The starting design was a nanobody modelled against a response regulator transcription factor from Actinomycetes, possibly a single domain of that protein.

Target sequence: MTERLMDLVSTGRATASPDPRLDRLSEREVEVLTRVGLGETNDEIASALHLSPATARTYVSRILAKLSARDRPELVVIAHRSGLVR

Starting nanobody: QVQLQESGGGLVQAGGSLRLSCTVSGRTSNSPVGGWFRQAAGKGREFVAAMNRVLGDTYHTDSVKGRFTISKDSAKNTMYLQMNSLKPEDTAVYYCAHAFNIGIMLNPAAIKNWGQGTQVTVSS

Predicted structure:
């Protein structure tokens, strides 16, 4: 555990700087963005967070708008670059 | 503005247990990683444990592994540190913090919002 934590810090990946636009997101929206970053579909996100697929889709659309992102792949990049996922 | 409040500290005999709570007041934090630090008299703050509240991953420093458990109650927006088998060496002021990722959590100089702390004293 301790060596793994030190490895995360020393590799620089654990020090990824969050995109400042993430401050615009609610807690639930950060949860959804994190799962988008894992590659989950709207159905998978809905199951994990106990939402309907339509509600999960709505969250993704809101996140796209708040982050001025073109599409879902750009959300994946933002999540990884911000250190929300590994 | 996010404000964190620790509670649950106190005086306990060695071998005893305490559960610390970390609650958010003011603006709700959207940061997925929550963690605990402690500061013994005359020392710097040291990492104790953290969890990613979305992914479920947990991290513990070696000296508390197996004795301390970090958890959350999403309904109450509360994070807990269950401390079992307490030792005099665990005596410290305990602080909670939130961060966007584990790397920031492990770098206390990058943490912007701390609670006021709660004292834990373990007598022999």
């Amino acid at each position: 555990m301790t060596e793994r934590l030190m490895d995360l810090v020393s590799t620089g990946r654990a020090t990824a700087s969050p995109d400042p636009r993430l401050d615009r997101l609610s807690e639930r929206e950060v949860e959804v963005l994190t799962r988008v970053g894992l590659g989950e579909t709207n159905d998978e996100i809905a199951s994990a967070l106990h939402l309907s697929p339509a509600t999960a889709r709505t969250y993704v659309s809101r996140i796209l708008a708040k982050l001025s992102a073109r599409d879902r792949p750009e959300l994946v990049v933002i999540a990884h670059r911000s250190g929300l996922v590994r | 503005q996010v404000q964190l409040q620790e509670s649950g500290g106190g005086l306990v005999q060695a071998g005893g247990s305490l559960r610390l709570s970390c609650t958010v007041s003011g603006r709700t934090s959207n940061s997925p990683v929550g963690g605990w630090f402690r500061q013994a008299a005359g020392k710097g703050r040291e990492f104790v444990a953290a969890m990613n509240r979305v992914l479920g991953d947990t991290y513990h420093t070696d000296s508390v592994k197996g004795r301390f458990t970090i958890s959350k109650d999403s309904a109450k927006n509360t994070m807990y540190l269950q401390m079992n088998s307490l030792k005099p060496e665990d005596t410290a002021v305990y602080y909670c913090a939130h961060a966007f990722n584990i790397g920031i959590m492990l770098n206390p100089a990058a943490i912007k919002n701390w609670g006021q702390g709660t004292q834990v004293t373990v007598s022999s």

All three binding loops met the target. In CDR1, N30 and P32 lay against target V30. In CDR2, R53 formed a salt bridge with target E27, while V54 and L55 rested on the helix carrying target T34. In CDR3, F100 covered target P18 and L22, and L106 joined the binder's F47 and Y59 around target L5. All structures and binding changes here came from a computational model assessing predicted interfaces, not from measurements.

The first candidate carried L55->F in CDR2 and was predicted to destabilize the complex severely. Leucine had rested against target T34 and L38, but with phenylalanine no reliable pose emerged. A rigid ring probably fitted this helix surface less well than a smaller, branched side chain.

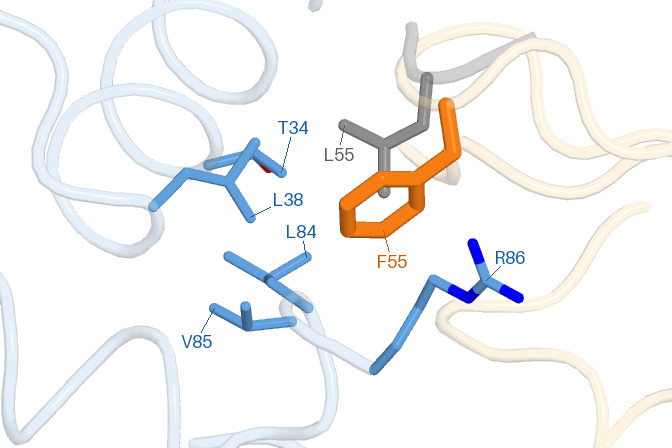
L55->F near target T34 and L38, with the old side chain gray, the new one orange and target residues blue. Throughout, dashed lines are the polar contacts of just the one model drawn; the discussion ignores those that don't recur across predictions.

The swap S29->H in CDR1 left predicted affinity about the same and was not kept. Both serine and histidine only grazed target E27, suggesting a peripheral position. Binder D62 lost its hydrogen bond to the backbone of target T2, at no evident cost.

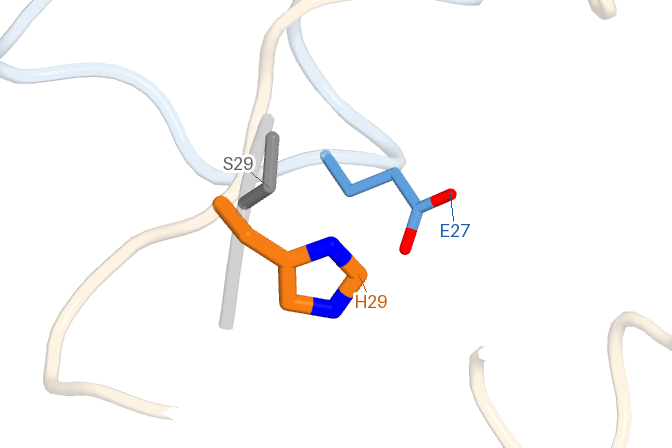
S29->H beside target E27.

With F100->K in CDR3, predicted affinity decreased sharply. The ring had covered target P18 and L22, and the lysine variant could not be placed with confidence. Burying a charge against nonpolar residues is costly, which may explain the result.

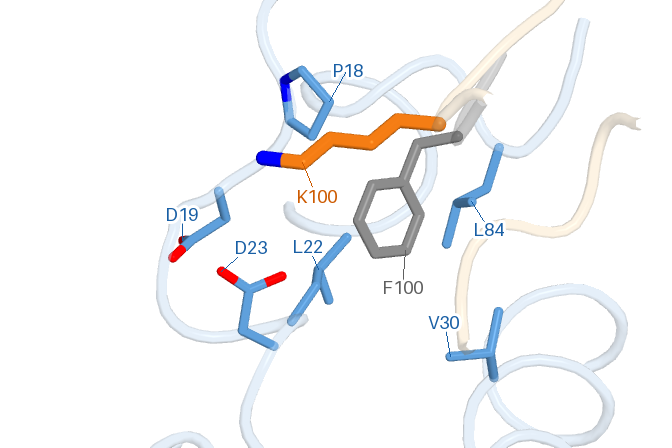
F100->K laid onto the earlier design's pose, near target P18, L22, V30 and L84.

Next, L106->Y in CDR3 was predicted to diminish binding. Tyrosine retained leucine's contact with target L5 and also reached M1, but binder Y59 lost touch with target L5, and binder D62 lost its hydrogen bond to the target T2 backbone. The larger ring may have gained its contact by displacing its neighbors.

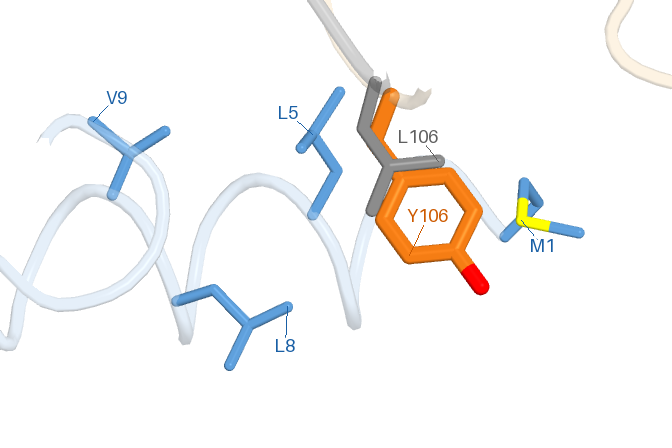
L106->Y among target M1, L5, L8 and V9.

A candidate with N30->L in CDR1 was predicted to bind far more weakly. Asparagine had hydrogen-bonded to the backbone of target L22 and L25 while lying against E27 and V30. Leucine, similar in size but nonpolar, gave no dependable pose, so this site seemed to prefer a polar side chain.

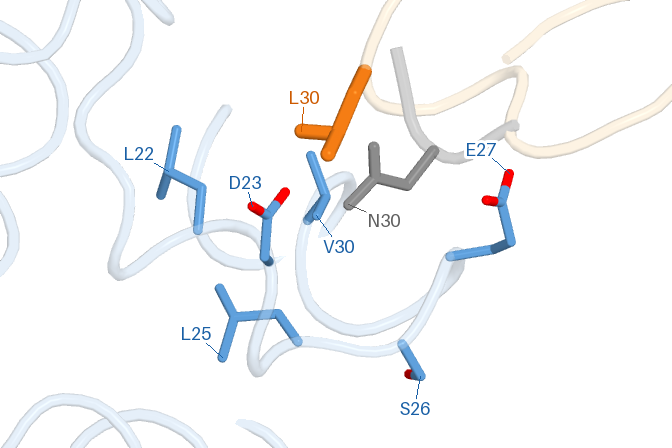
N30->L near target L22, L25, E27 and V30.

Together, F100->I and G103->D in CDR3 were predicted to be harmless but brought no gain, so the starting nanobody remained the best design so far. Isoleucine kept the contacts with target P18 and L22 and added L84. Where glycine had only brushed target A14, aspartate formed a salt bridge with target R86, while binder D62 again lost its bond to the target backbone. The swaps could each have been neutral or could have offset one another.

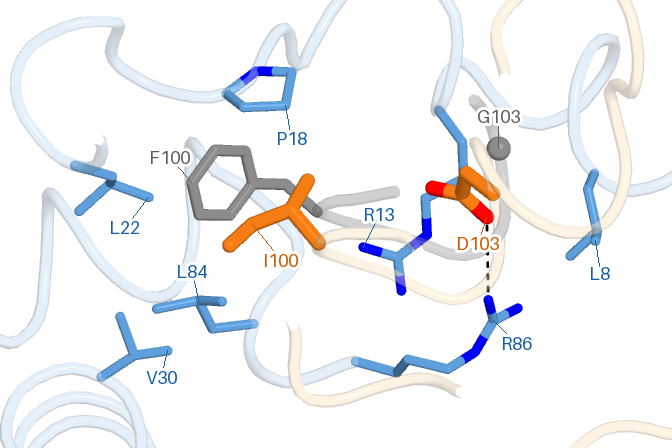
F100->I and G103->D with target P18, L22, L84 and R86.

The CDR3 swap N101->P was predicted to be very harmful. Asparagine had hydrogen-bonded to the backbone of target A16 and S82 and touched G83; with proline, the model found no convincing arrangement. Proline cannot donate hydrogen bonds and also restricts a loop's shape, and either property could have been responsible.

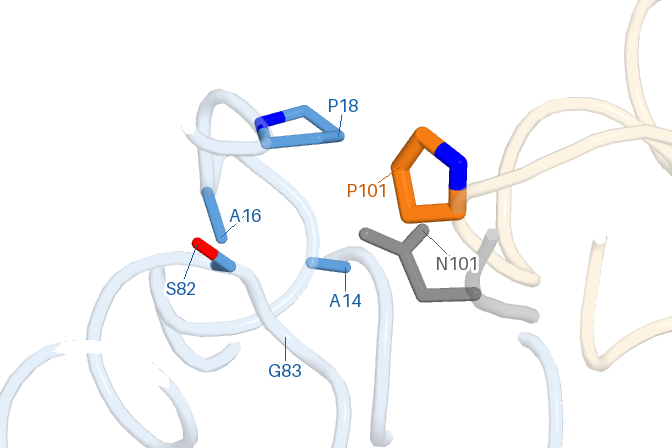
N101->P near target A16, S82 and G83.

Combining V54->A with L55->F in CDR2 greatly decreased predicted affinity. Valine had contacted target E31 and T34, and leucine T34 and L38, but the new pair yielded no trustworthy pose. Since L55->F alone had done the same, the effect of alanine remained unknown, except that it offered no rescue.

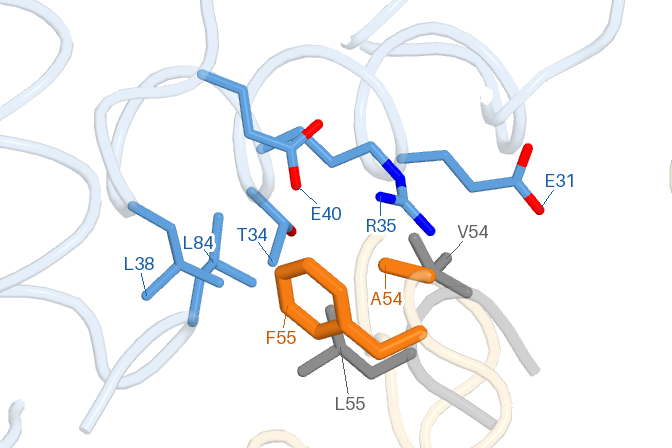
V54->A and L55->F against target E31, T34, R35 and L38.

On its own, V54->K was predicted to diminish binding drastically. Valine had sat against target E31 and T34, its backbone hydrogen-bonded to target R35. Although lysine might seem a natural partner for E31, this candidate's placement was uncertain. The site may have needed a compact side chain more than a complementary charge.

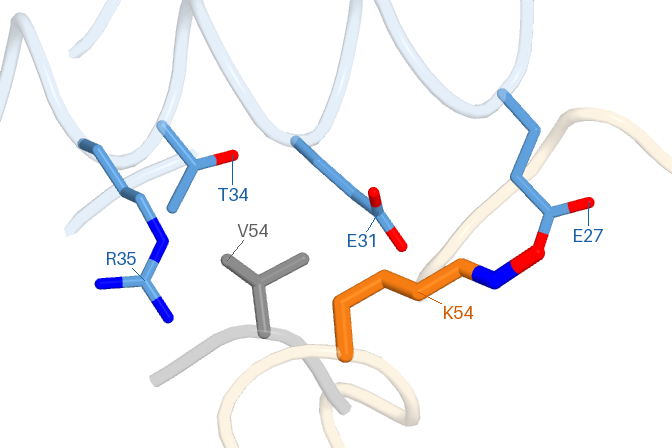
V54->K near target E27, E31, T34 and R35.

The pair F100->W and G103->V in CDR3 was predicted to boost binding, and this candidate became the best design so far. Tryptophan held on to target P18 and L22 and extended to V30 and L84. Valine settled against target G12, whereas glycine had scarcely reached A14. Broader coverage of the nonpolar patch was a plausible explanation, though neither swap could be credited alone. Both were carried forward.

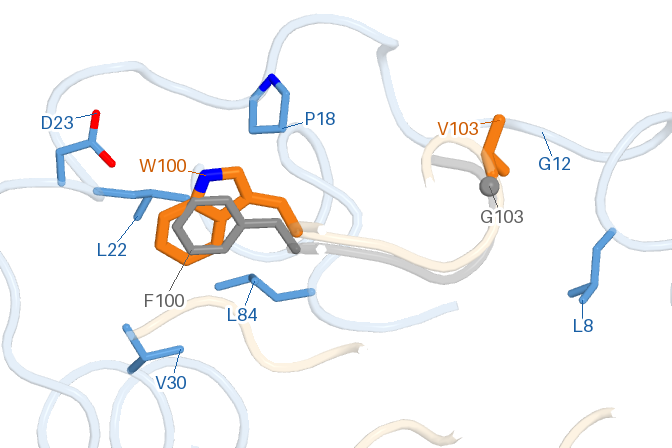
F100->W and G103->V with target G12, P18, L22, V30 and L84.

On that background, D57->S in CDR2 with W100->R in CDR3 was predicted to destabilize the complex greatly, and no reliable pose was found. Aspartate had made no lasting target contact, while tryptophan had spanned target P18, L22, V30 and L84. Given the earlier lysine result, a charge at position 100 was the likelier cause, but D57->S was not tested separately.

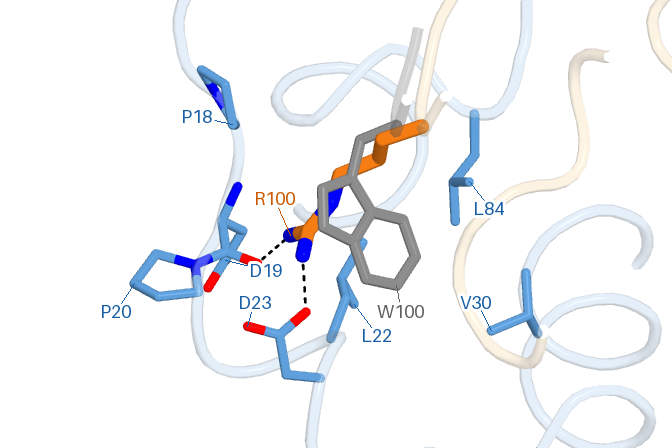
W100->R near target P18, L22, V30 and L84.

Predicted affinity decreased with V103->N in CDR3. Valine's contact with target G12 gave way to a hydrogen bond with the backbone of target R13 and a contact with A14, while binder L55 lost touch with target L38. The new bond may not have repaid the lost packing and the cost of taking an amide out of water.

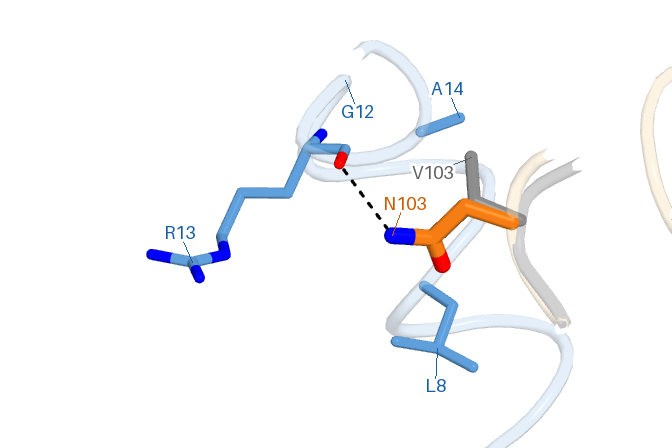
V103->N beside target G12, R13 and A14.

The candidate combining P32->D in CDR1 and L106->A in CDR3 was predicted to bind much more weakly. In the best design so far, proline lay against target V30 and L84, and leucine against target L5, L8 and V9. The variant had no credible pose. A charge beside one nonpolar patch, a shortened side chain at the other, or both could have accounted for this.

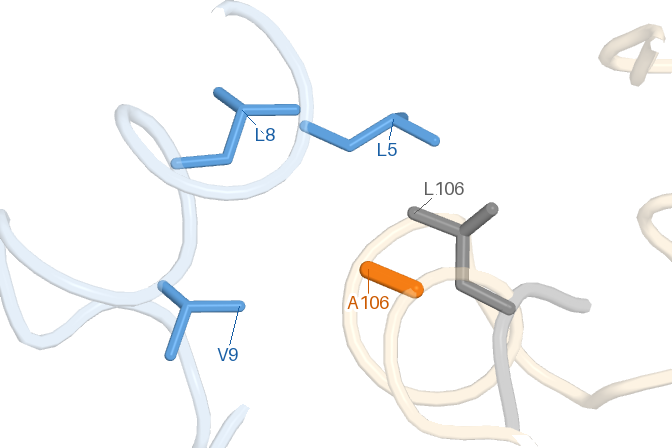
L106->A near target L5, L8 and V9.

In CDR1, R27->L was predicted to make essentially no difference and was not adopted. Arginine had only skimmed target D23, and leucine made no persistent contact, so this binder position appeared to contribute little.

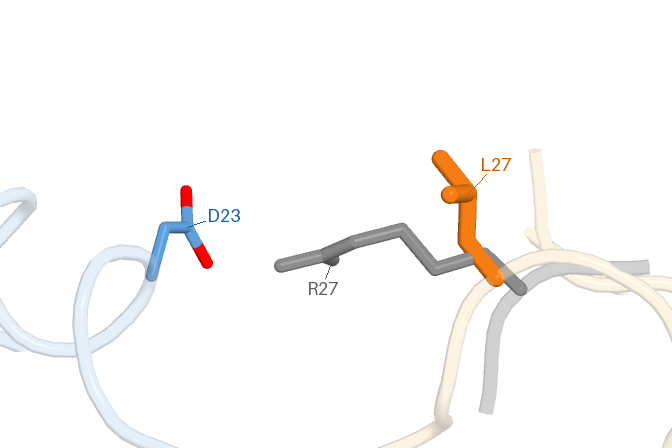
R27->L near target D23.

Making L55->N in CDR2 alongside L106->I in CDR3 was predicted to be highly harmful. Binder L55 had contacted target T34 and L38, and binder L106 target L5, L8 and V9; afterward, the model could not position the nanobody confidently. Asparagine brought polarity to a largely nonpolar contact, and isoleucine branches closer to the backbone than leucine, so either might have spoiled the fit.

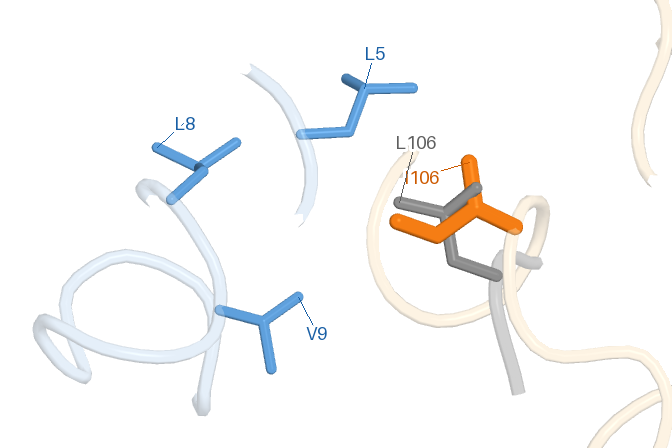
L106->I against target L5, L8 and V9.

The swap N30->H in CDR1 was predicted to stabilize the complex and was kept, giving a new best design so far. Histidine gave up asparagine's hydrogen bonds to the backbone of target L22 and L25 and its contact with V30, and lay against target S26 and E27 instead. The contacts alone did not explain the gain. A polar ring may have packed against this polar surface in a way that leucine could not.

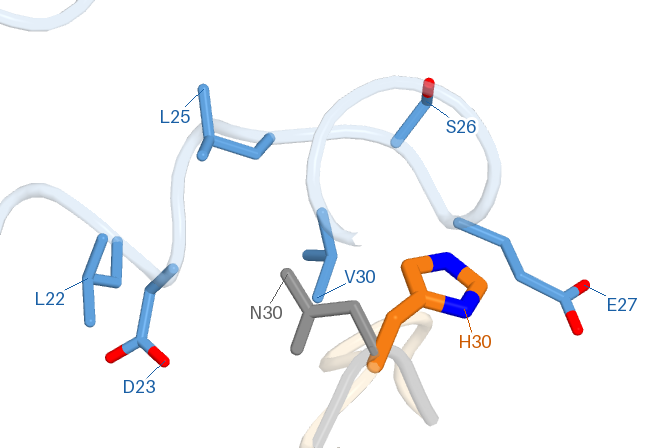
N30->H near target L22, L25, S26 and E27.

With L55->Y in CDR2, the nanobody was predicted to bind more weakly, so leucine stayed. Tyrosine still touched target T34 but exchanged L38 for R86. Together with the more severe phenylalanine result, this suggested that aromatic rings fitted poorly beside target L38.

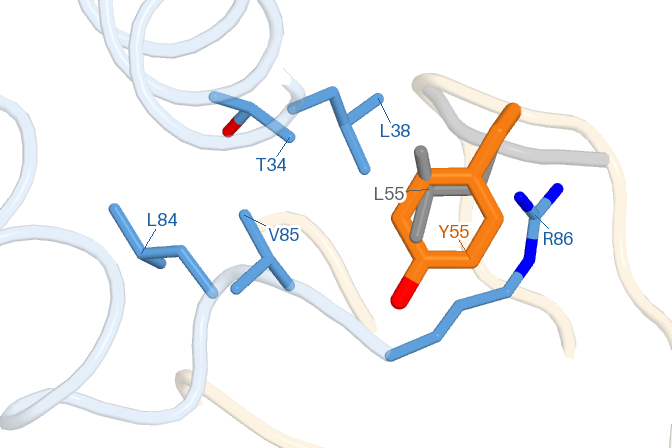
L55->Y with target T34, L38 and R86.

The best design overall carried N30->H, F100->W and G103->V. It was predicted to bind more tightly than the starting nanobody, with moderate confidence in its modelled interface.

Final nanobody: QVQLQESGGGLVQAGGSLRLSCTVSGRTSHSPVGGWFRQAAGKGREFVAAMNRVLGDTYHTDSVKGRFTISKDSAKNTMYLQMNSLKPEDTAVYYCAHAWNIVIMLNPAAIKNWGQGTQVTVSS

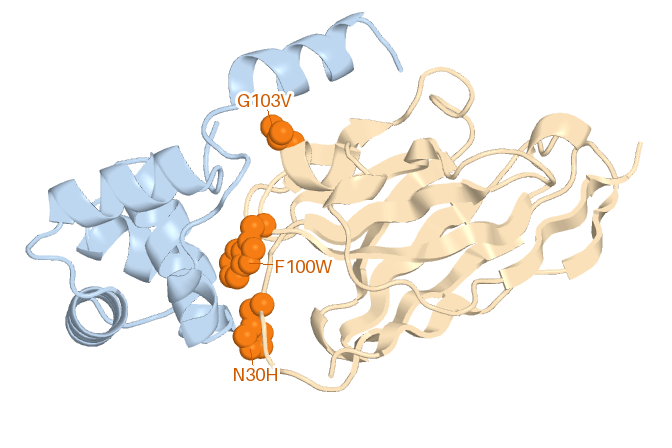
The final complex, with the target pale blue, the binder pale orange and the side chains from N30->H, F100->W and G103->V as orange spheres.

For this target, the predictions favored well-fitted nonpolar side chains at three sites. Binder position 100 suited a hydrophobic residue over target P18, L22, V30 and L84, with tryptophan doing best when paired with V103. Valine also outperformed asparagine at 103, although it made no steady contact in the final model. Leucine was preferred both at binder position 55, against target T34 and L38, and at 106, against the helix carrying target L5.

Around these sites, the predictions favored a compact valine at binder position 54, a polar histidine at 30, and an asparagine at 101 that hydrogen-bonded to the target backbone. In the final model, binder P32 lay against target L84, binder R53 formed salt bridges with target E27 and E31, and binder D57 paired with target R86, though none of these was tested alone. The predictions argued against positive charge at binder positions 54 or 100, aromatic rings at 55 or 106, leucine at 30 and proline at 101.